The target is a DUF1810 domain-containing protein from Cytophagales.

Target sequence: MEEHNLIRFLDAQATAYPQALAEIKAGQERSHWMWFIFPQIQGLGFSDISKHYAITGLAEAEAYAKHPVLGPRLVEICRALLGLAGSDAGRVFGSPDDLKLKSSMTLFAALPGADPIFQAVLVKFFGGVRDAKTLQIIGPQP

Starting binder sequence: DDDVDELIRFLRRFVRRSPPDTAIRFIARLLDEADDRYYRNHGGRPSRRDRRIERALFRMYLMLQRRRRRQ

Folding the sequences together gives this model.
């Protein structure tokens, strides 16, 4: 049995998620919340904060996606992204936060039975191109 | 080392004297700028000095998050 500390995401999102959703609906990230709103596979960042919120592997990503609060939130904010008129992630997030979105969507799109919304975000903002570094870290799927 | 210590002391005073929402936004911005500089090895590896500053900011950030949840 693998233990996952998803509480770190719940703690961060308790005050930050409504603001993050509102900013996405307005078309621009204005606050600093990418680490825990669009989680990424471990190995991409060097900072303690990036390591703190890094997803350890596909098992934790699956637990996140199936979580009754975190999963629906991720789908909801992805739906908000798809609702934007433009398709330029750089305008929404700036650099390199746009690449963090690509990495996060690649991770969650790789899950067995993944919600198709994650690939739809990749299509809209990145031409369907997945993040090669993320795929390298998570490896072949069973 | 002495200038890193002074910076950390300044940040602690700022955090104590500021409204919590103002403090957390400022600390989060500094963390994002520090993290972005080295994201995916862009800009090379962080120095010991940069890591020490980032670690202090991260600890302040977690403390501020905990205080916001209790209010």
């Amino acid at each position: 049995m693998e233990e996952h500390n998803l509480i770190r995401f719940l703690d961060a999102q308790a005050t930050a998620y409504p603001q993050a959703l509102a900013e996405i609906k307005a078309g621009q990230e204005r606050s600093h919340w990418m680490w825990f709103i669009f989680p990424q596979i471990q190995g991409l960042g060097f900072s303690d904060i990036s390591k703190h919120y890094a997803i350890t592997g596909l098992a934790e990503a699956e637990a996140y996606a199936k979580h009754p609060v975190l999963g629906p939130r991720l789908v909801e904010i992805c739906r908000a992204l798809l609702g934007l008129a433009g398709s330029d992630a750089g305008r929404v997030f700036g650099s390199p936060d746009d690449l963090k979105l690509k990495s996060s969507m690649t991770l969650f799109a790789a899950l067995p039975g993944a919600d198709p919304i994650f690939q739809a975000v990749l299509v809209k903002f990145f031409g369907g191109v997945r993040d090669a570094k993320t795929l390298q870290i998570i490896g072949p799927q069973p | 080392d002495d200038d890193v210590d002074e910076l950390i002391r300044f940040l602690r005073r700022f955090v104590r004297r500021s409204p919590p929402d103002t403090a957390i936004r400022f600390i989060a911005r500094l963390l994002d700028e520090a993290d972005d500089r080295y994201y995916r090895n862009h800009g090379g590896r962080p120095s010991r000095r940069d890591r020490r500053i980032e670690r202090a900011l991260f600890r302040m950030y977690l403390m501020l998050q905990r205080r916001r949840r209790r209010q």

All structures and binding outcomes here are computed estimates, and none has been tested by experiment.

How does a variant with arginine in place of Gln65 fare against the starting design, the initial running best?

Result: It is predicted to fare about equally. In the binder's third helix, Gln65 touches target Ala12 and hydrogen-bonds to Tyr53. Arginine bonds to target Thr15 instead, perhaps an even trade, and is not kept.

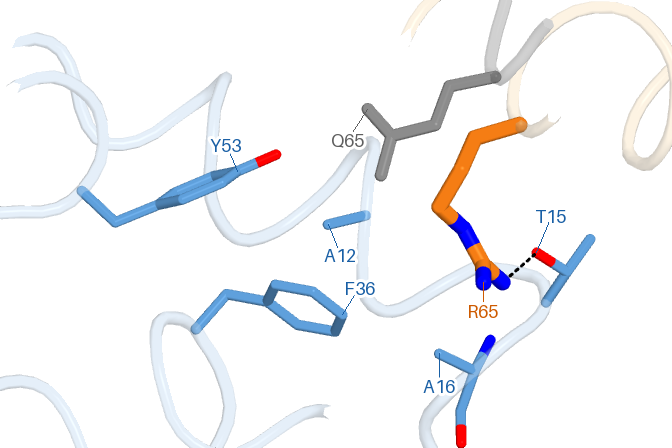
Arginine in place of Gln65 near target Ala12, Thr15 and Tyr53, with the old side chain gray, the new one orange and target residues blue. Here and below, any dashes link polar atoms that lie close in one sampled model; only those that persist from model to model count as bonds in the text.

Is alanine in place of Tyr39 a gain or a loss for binding?

Result: A predicted loss. This second-helix tyrosine hydrogen-bonds to target Gln40 and Ser103 and lies against Leu44, Pro96 and Lys100. Alanine holds none of them, and neighboring binder Arg40 loses hydrogen bonds too, suggesting that the ring steadies this patch.

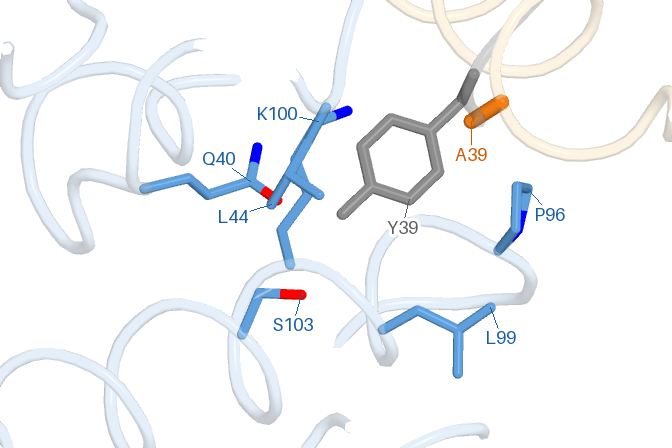
Alanine in place of Tyr39, with target Gln40, Leu44, Pro96 and Lys100.

Does tryptophan in place of Tyr39 raise binding?

Result: It doesn't; predicted binding is flat. Tryptophan drops the bond to target Ser103 but preserves most of the other contacts and adds Leu99. Either aromatic ring apparently covers this surface, and tyrosine stays.

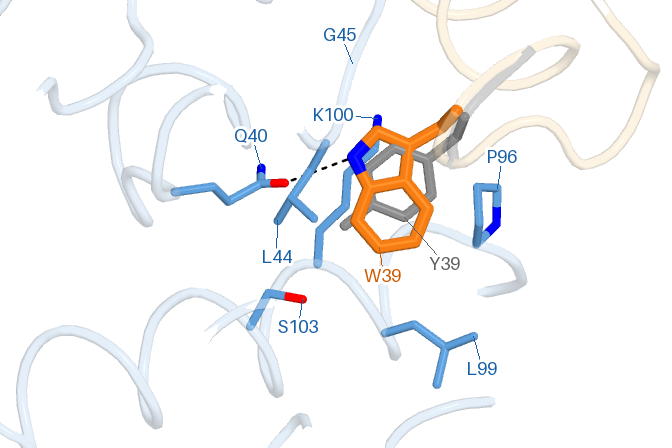
Tryptophan in place of Tyr39, with target Gln40, Leu44, Pro96 and Leu99.

How does the variant with proline in place of Ala28 compare with the running best?

Result: It fares worse in the model. Ala28 rests against target His32, whereas proline only grazes that area. Proline lacks a backbone amide hydrogen and may distort the second helix.

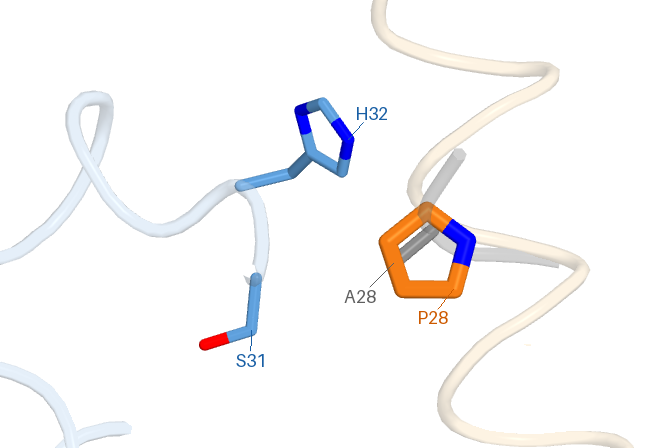
Proline in place of Ala28, with target Ser31 and His32.

Is serine in place of Asp35 a gain or a loss?

Result: Seemingly neither; the prediction is a wash. From the second helix, Asp35 hydrogen-bonds to target Trp35 and Ser47 and forms a salt bridge with Lys100. Serine retains only the Ser47 bond, so the charge looks dispensable in this design. Aspartate stays.

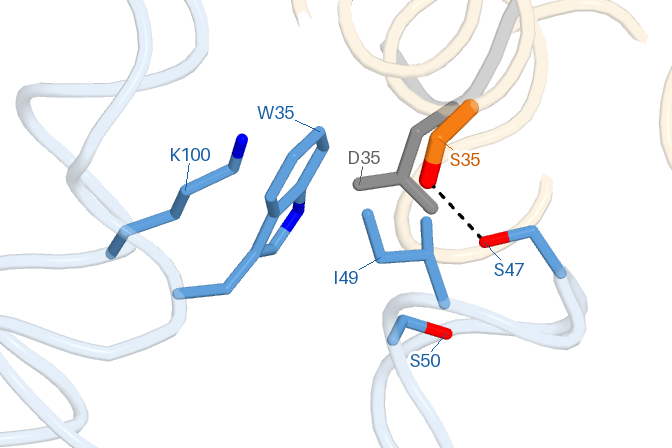
Serine in place of Asp35, with target Trp35, Ser47 and Lys100.

Does lysine in place of Arg69 raise binding?

Result: No, computed binding is about level. Near the end of the third helix, both positive side chains form a salt bridge with target Asp11. Arginine is retained.

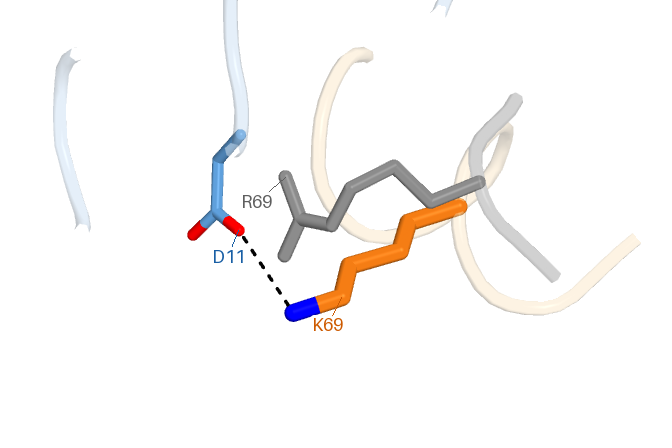
Lysine in place of Arg69, with target Asp11.

How does the variant with histidine in place of Asp32 fare?

Result: It is predicted to fare better and becomes the running best. In the second helix, Asp32 pairs with target Lys100 but sits near the like charge of Asp97. Histidine gives up that salt bridge and a hydrogen bond to target His32, still lies against target His32 and Trp35, and bonds to Asp97. Replacing repulsion with a hydrogen bond plausibly explains the gain. Binder Asp35 also picks up target Ser50, and binder Tyr61 reaches Phe36.

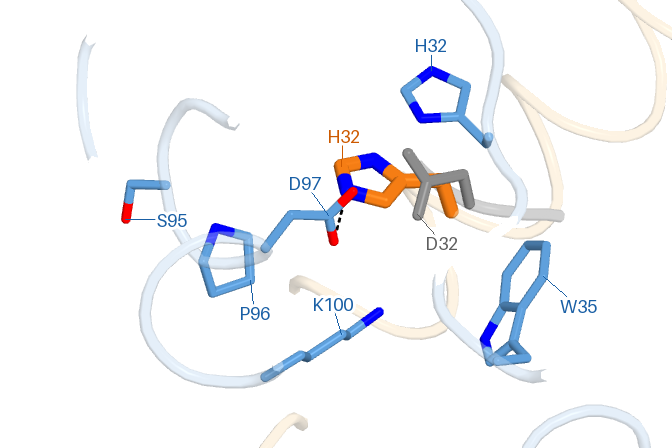
Histidine in place of Asp32, with target His32, Trp35, Asp97 and Lys100.

Is glutamate in place of Arg51 a gain or a loss?

Result: Neither, by the model's estimate. This third-helix position makes no lasting target contact with either charge, and the substitution is set aside.

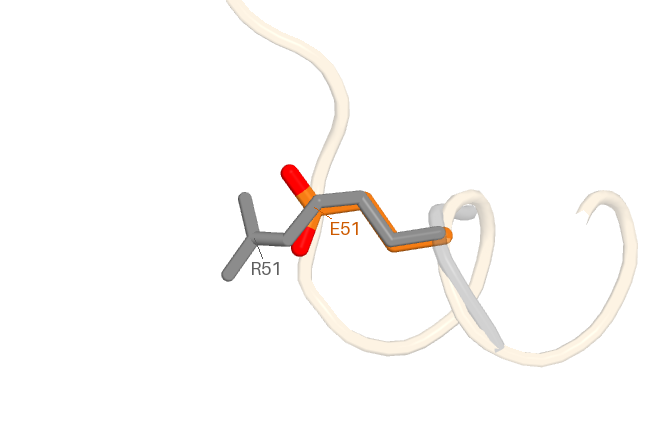
Glutamate in place of Arg51, with no target residue close enough to draw.

Does glutamate in place of Arg66 raise binding?

Result: It doesn't; predicted binding hardly moves. This charge reversal in the third helix also lies clear of the target and is not adopted.

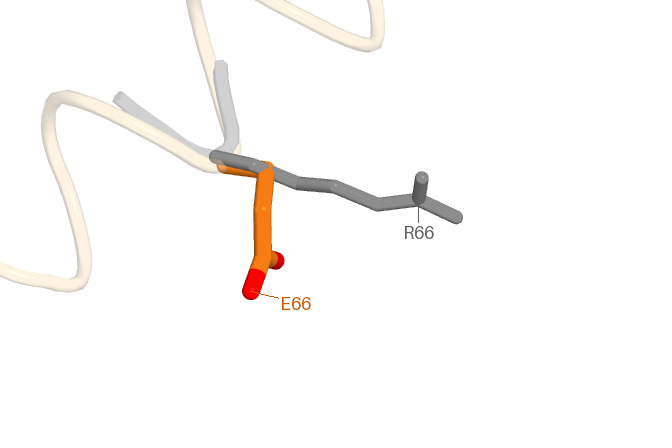
Glutamate in place of Arg66, with no target residue near enough to show.

How does the variant with asparagine in place of Asp35 compare with the running best?

Result: It is predicted to fare worse. Asp35 now bonds to target Trp35, Ser47 and Ser50 and pairs with Lys100, while asparagine makes only glancing contact. Since uncharged serine is tolerated and keeps the Ser47 bond, lost hydrogen bonding may matter more than lost charge, although the serine variant predates histidine at binder position 32.

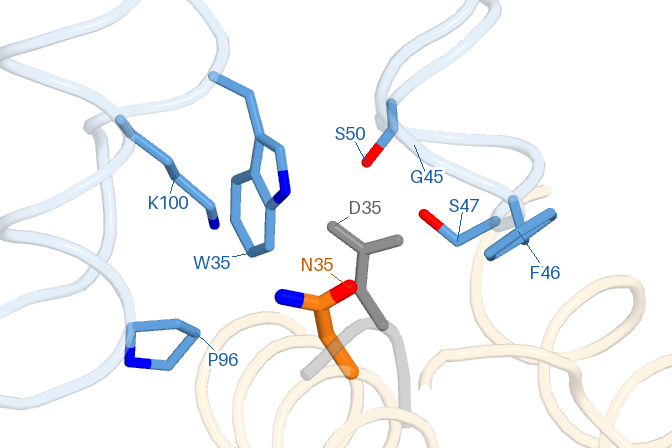
Asparagine in place of Asp35, with target Trp35, Ser47, Ser50 and Lys100.

Is tryptophan in place of Gln65 a gain or a loss?

Result: A loss in the model. Tryptophan keeps glutamine's contact with target Ala12 and adds Asp11, but binder Tyr61 shifts from target Phe36 to Tyr53. The rigid ring may fit less easily than flexible glutamine or arginine.

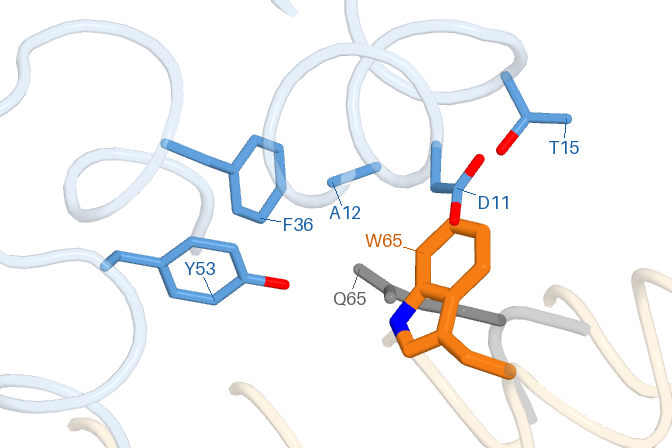
Tryptophan in place of Gln65, with target Asp11, Ala12, Phe36 and Tyr53.

Does isoleucine in place of Tyr38 raise binding?

Result: It is predicted to, and this variant, which retains binder His32, becomes the running best. Tyr38, in the second helix, only brushes target Phe46. Isoleucine settles against both Phe46 and Ser47, and binder Asp35 gains contact with Ile49. The compact, branched side chain seems to suit this target loop well enough to offset binder Tyr39 losing its hold on target Gln40, Leu44 and Lys100.

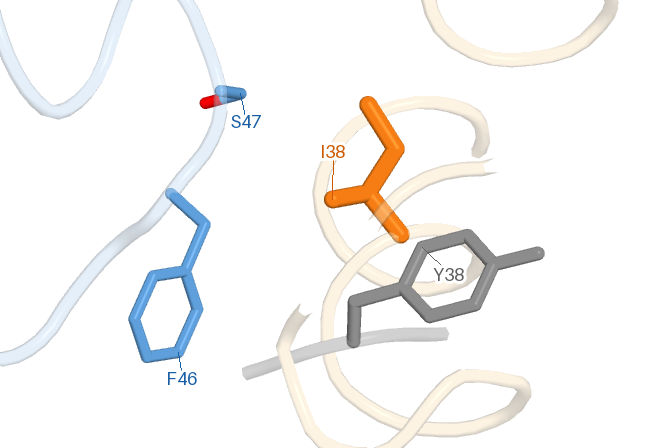
Isoleucine in place of Tyr38, with target Phe46 and Ser47.

How does the variant with glutamate in place of Gln65 fare?

Result: Worse, according to the prediction. Glutamine touches target Ala12 and bonds to Tyr53, whereas glutamate merely skims Thr15. Unlike glutamine and arginine, it cannot donate a side-chain hydrogen bond, which may explain its poor hold.

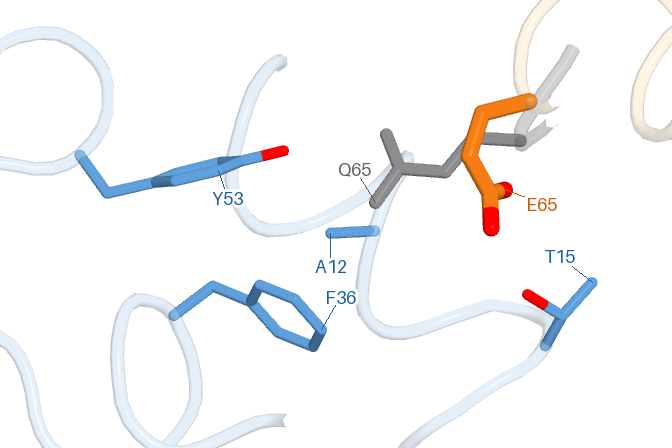
Glutamate in place of Gln65, with target Ala12, Thr15 and Tyr53.

Is phenylalanine in place of Leu31 a gain or a loss?

Result: A large predicted loss. Both residues reach from the second helix to target Trp35 and Ile49. With phenylalanine, however, binder His32 loses target Trp35 and Asp97, and binder Asp35 loses Ile49. The bigger ring probably wedges its neighbors away.

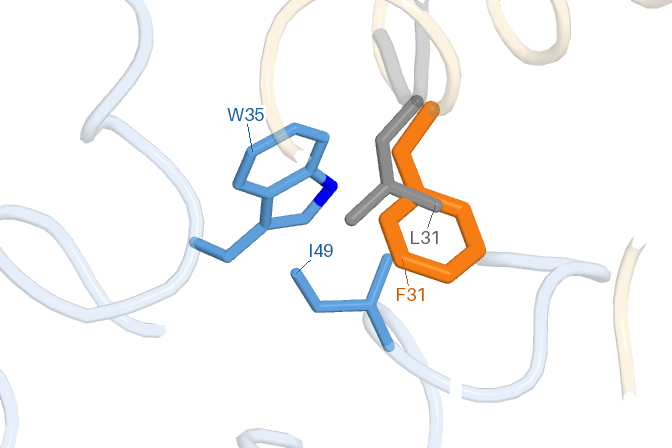
Phenylalanine in place of Leu31, with target Trp35 and Ile49.

Does lysine in place of Ala28 raise binding?

Result: It doesn't; it lowers predicted binding. Alanine now sits lightly against target His32 and Trp35. Lysine bonds to the backbone of target His32, but binder Leu31, Asp35 and Gln65 lose contact with target Trp35, Ile49 and Ala12, respectively. Together with the proline variant, this suggests the site prefers a small, helix-friendly residue.

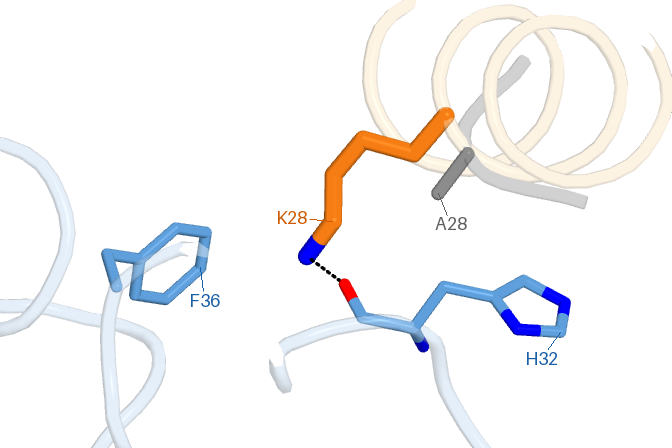
Lysine in place of Ala28, with target His32 and Phe36.

How does the variant with lysine in place of Arg68 compare with the running best?

Result: It is predicted to fare better and becomes the running best. Both residues lie against target Thr15 from the end of the third helix, and binder Arg69 newly touches target Ala14. So small a change in contacts does not clearly explain the gain.

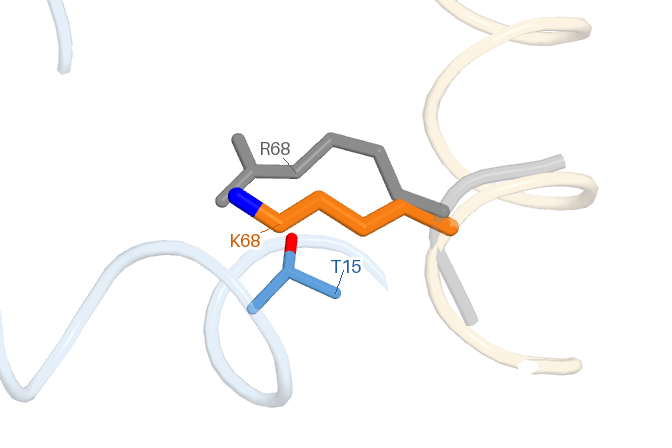
Lysine in place of Arg68, with target Thr15.

The overall best design carries histidine in place of Asp32, isoleucine in place of Tyr38 and lysine in place of Arg68. It is predicted to bind far better than the starting design, with a confidently modeled interface.

Final binder sequence: DDDVDELIRFLRRFVRRSPPDTAIRFIARLLHEADDRIYRNHGGRPSRRDRRIERALFRMYLMLQRRKRRQ

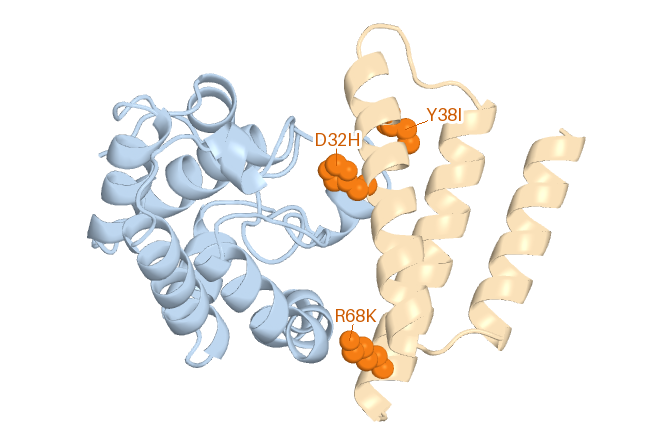
The whole final complex, with the target pale blue, the binder pale orange and side chains that differ from the start as orange spheres.

Against this target, the predictions favor a close-fitting second helix: leucine at binder position 31 against target Trp35 and Ile49, histidine at 32 beside target Asp97, and isoleucine at 38 against target Phe46. Position 35 suits a hydrogen-bonding partner for target Ser47, and aspartate also engages target Trp35, Ser50 and Lys100. Position 28 does best with alanine. Position 39 favors an aromatic ring, though that evidence predates Ile38.

Along the third helix, the models favor a flexible hydrogen-bond donor at binder position 65 and lysine at 68, while either arginine or lysine at 69 pairs with target Asp11. Binder Glu54, Arg55, Phe58 and Tyr61 also hold the target region around Asp48 and Ile49, but no variant tests them. Positions 51 and 66 tolerate charge reversal.

Above all, the predictions argue against phenylalanine at binder position 31. They also disfavor proline or lysine at 28, a return to aspartate at 32, asparagine at 35, alanine at 39, and tryptophan or glutamate at 65.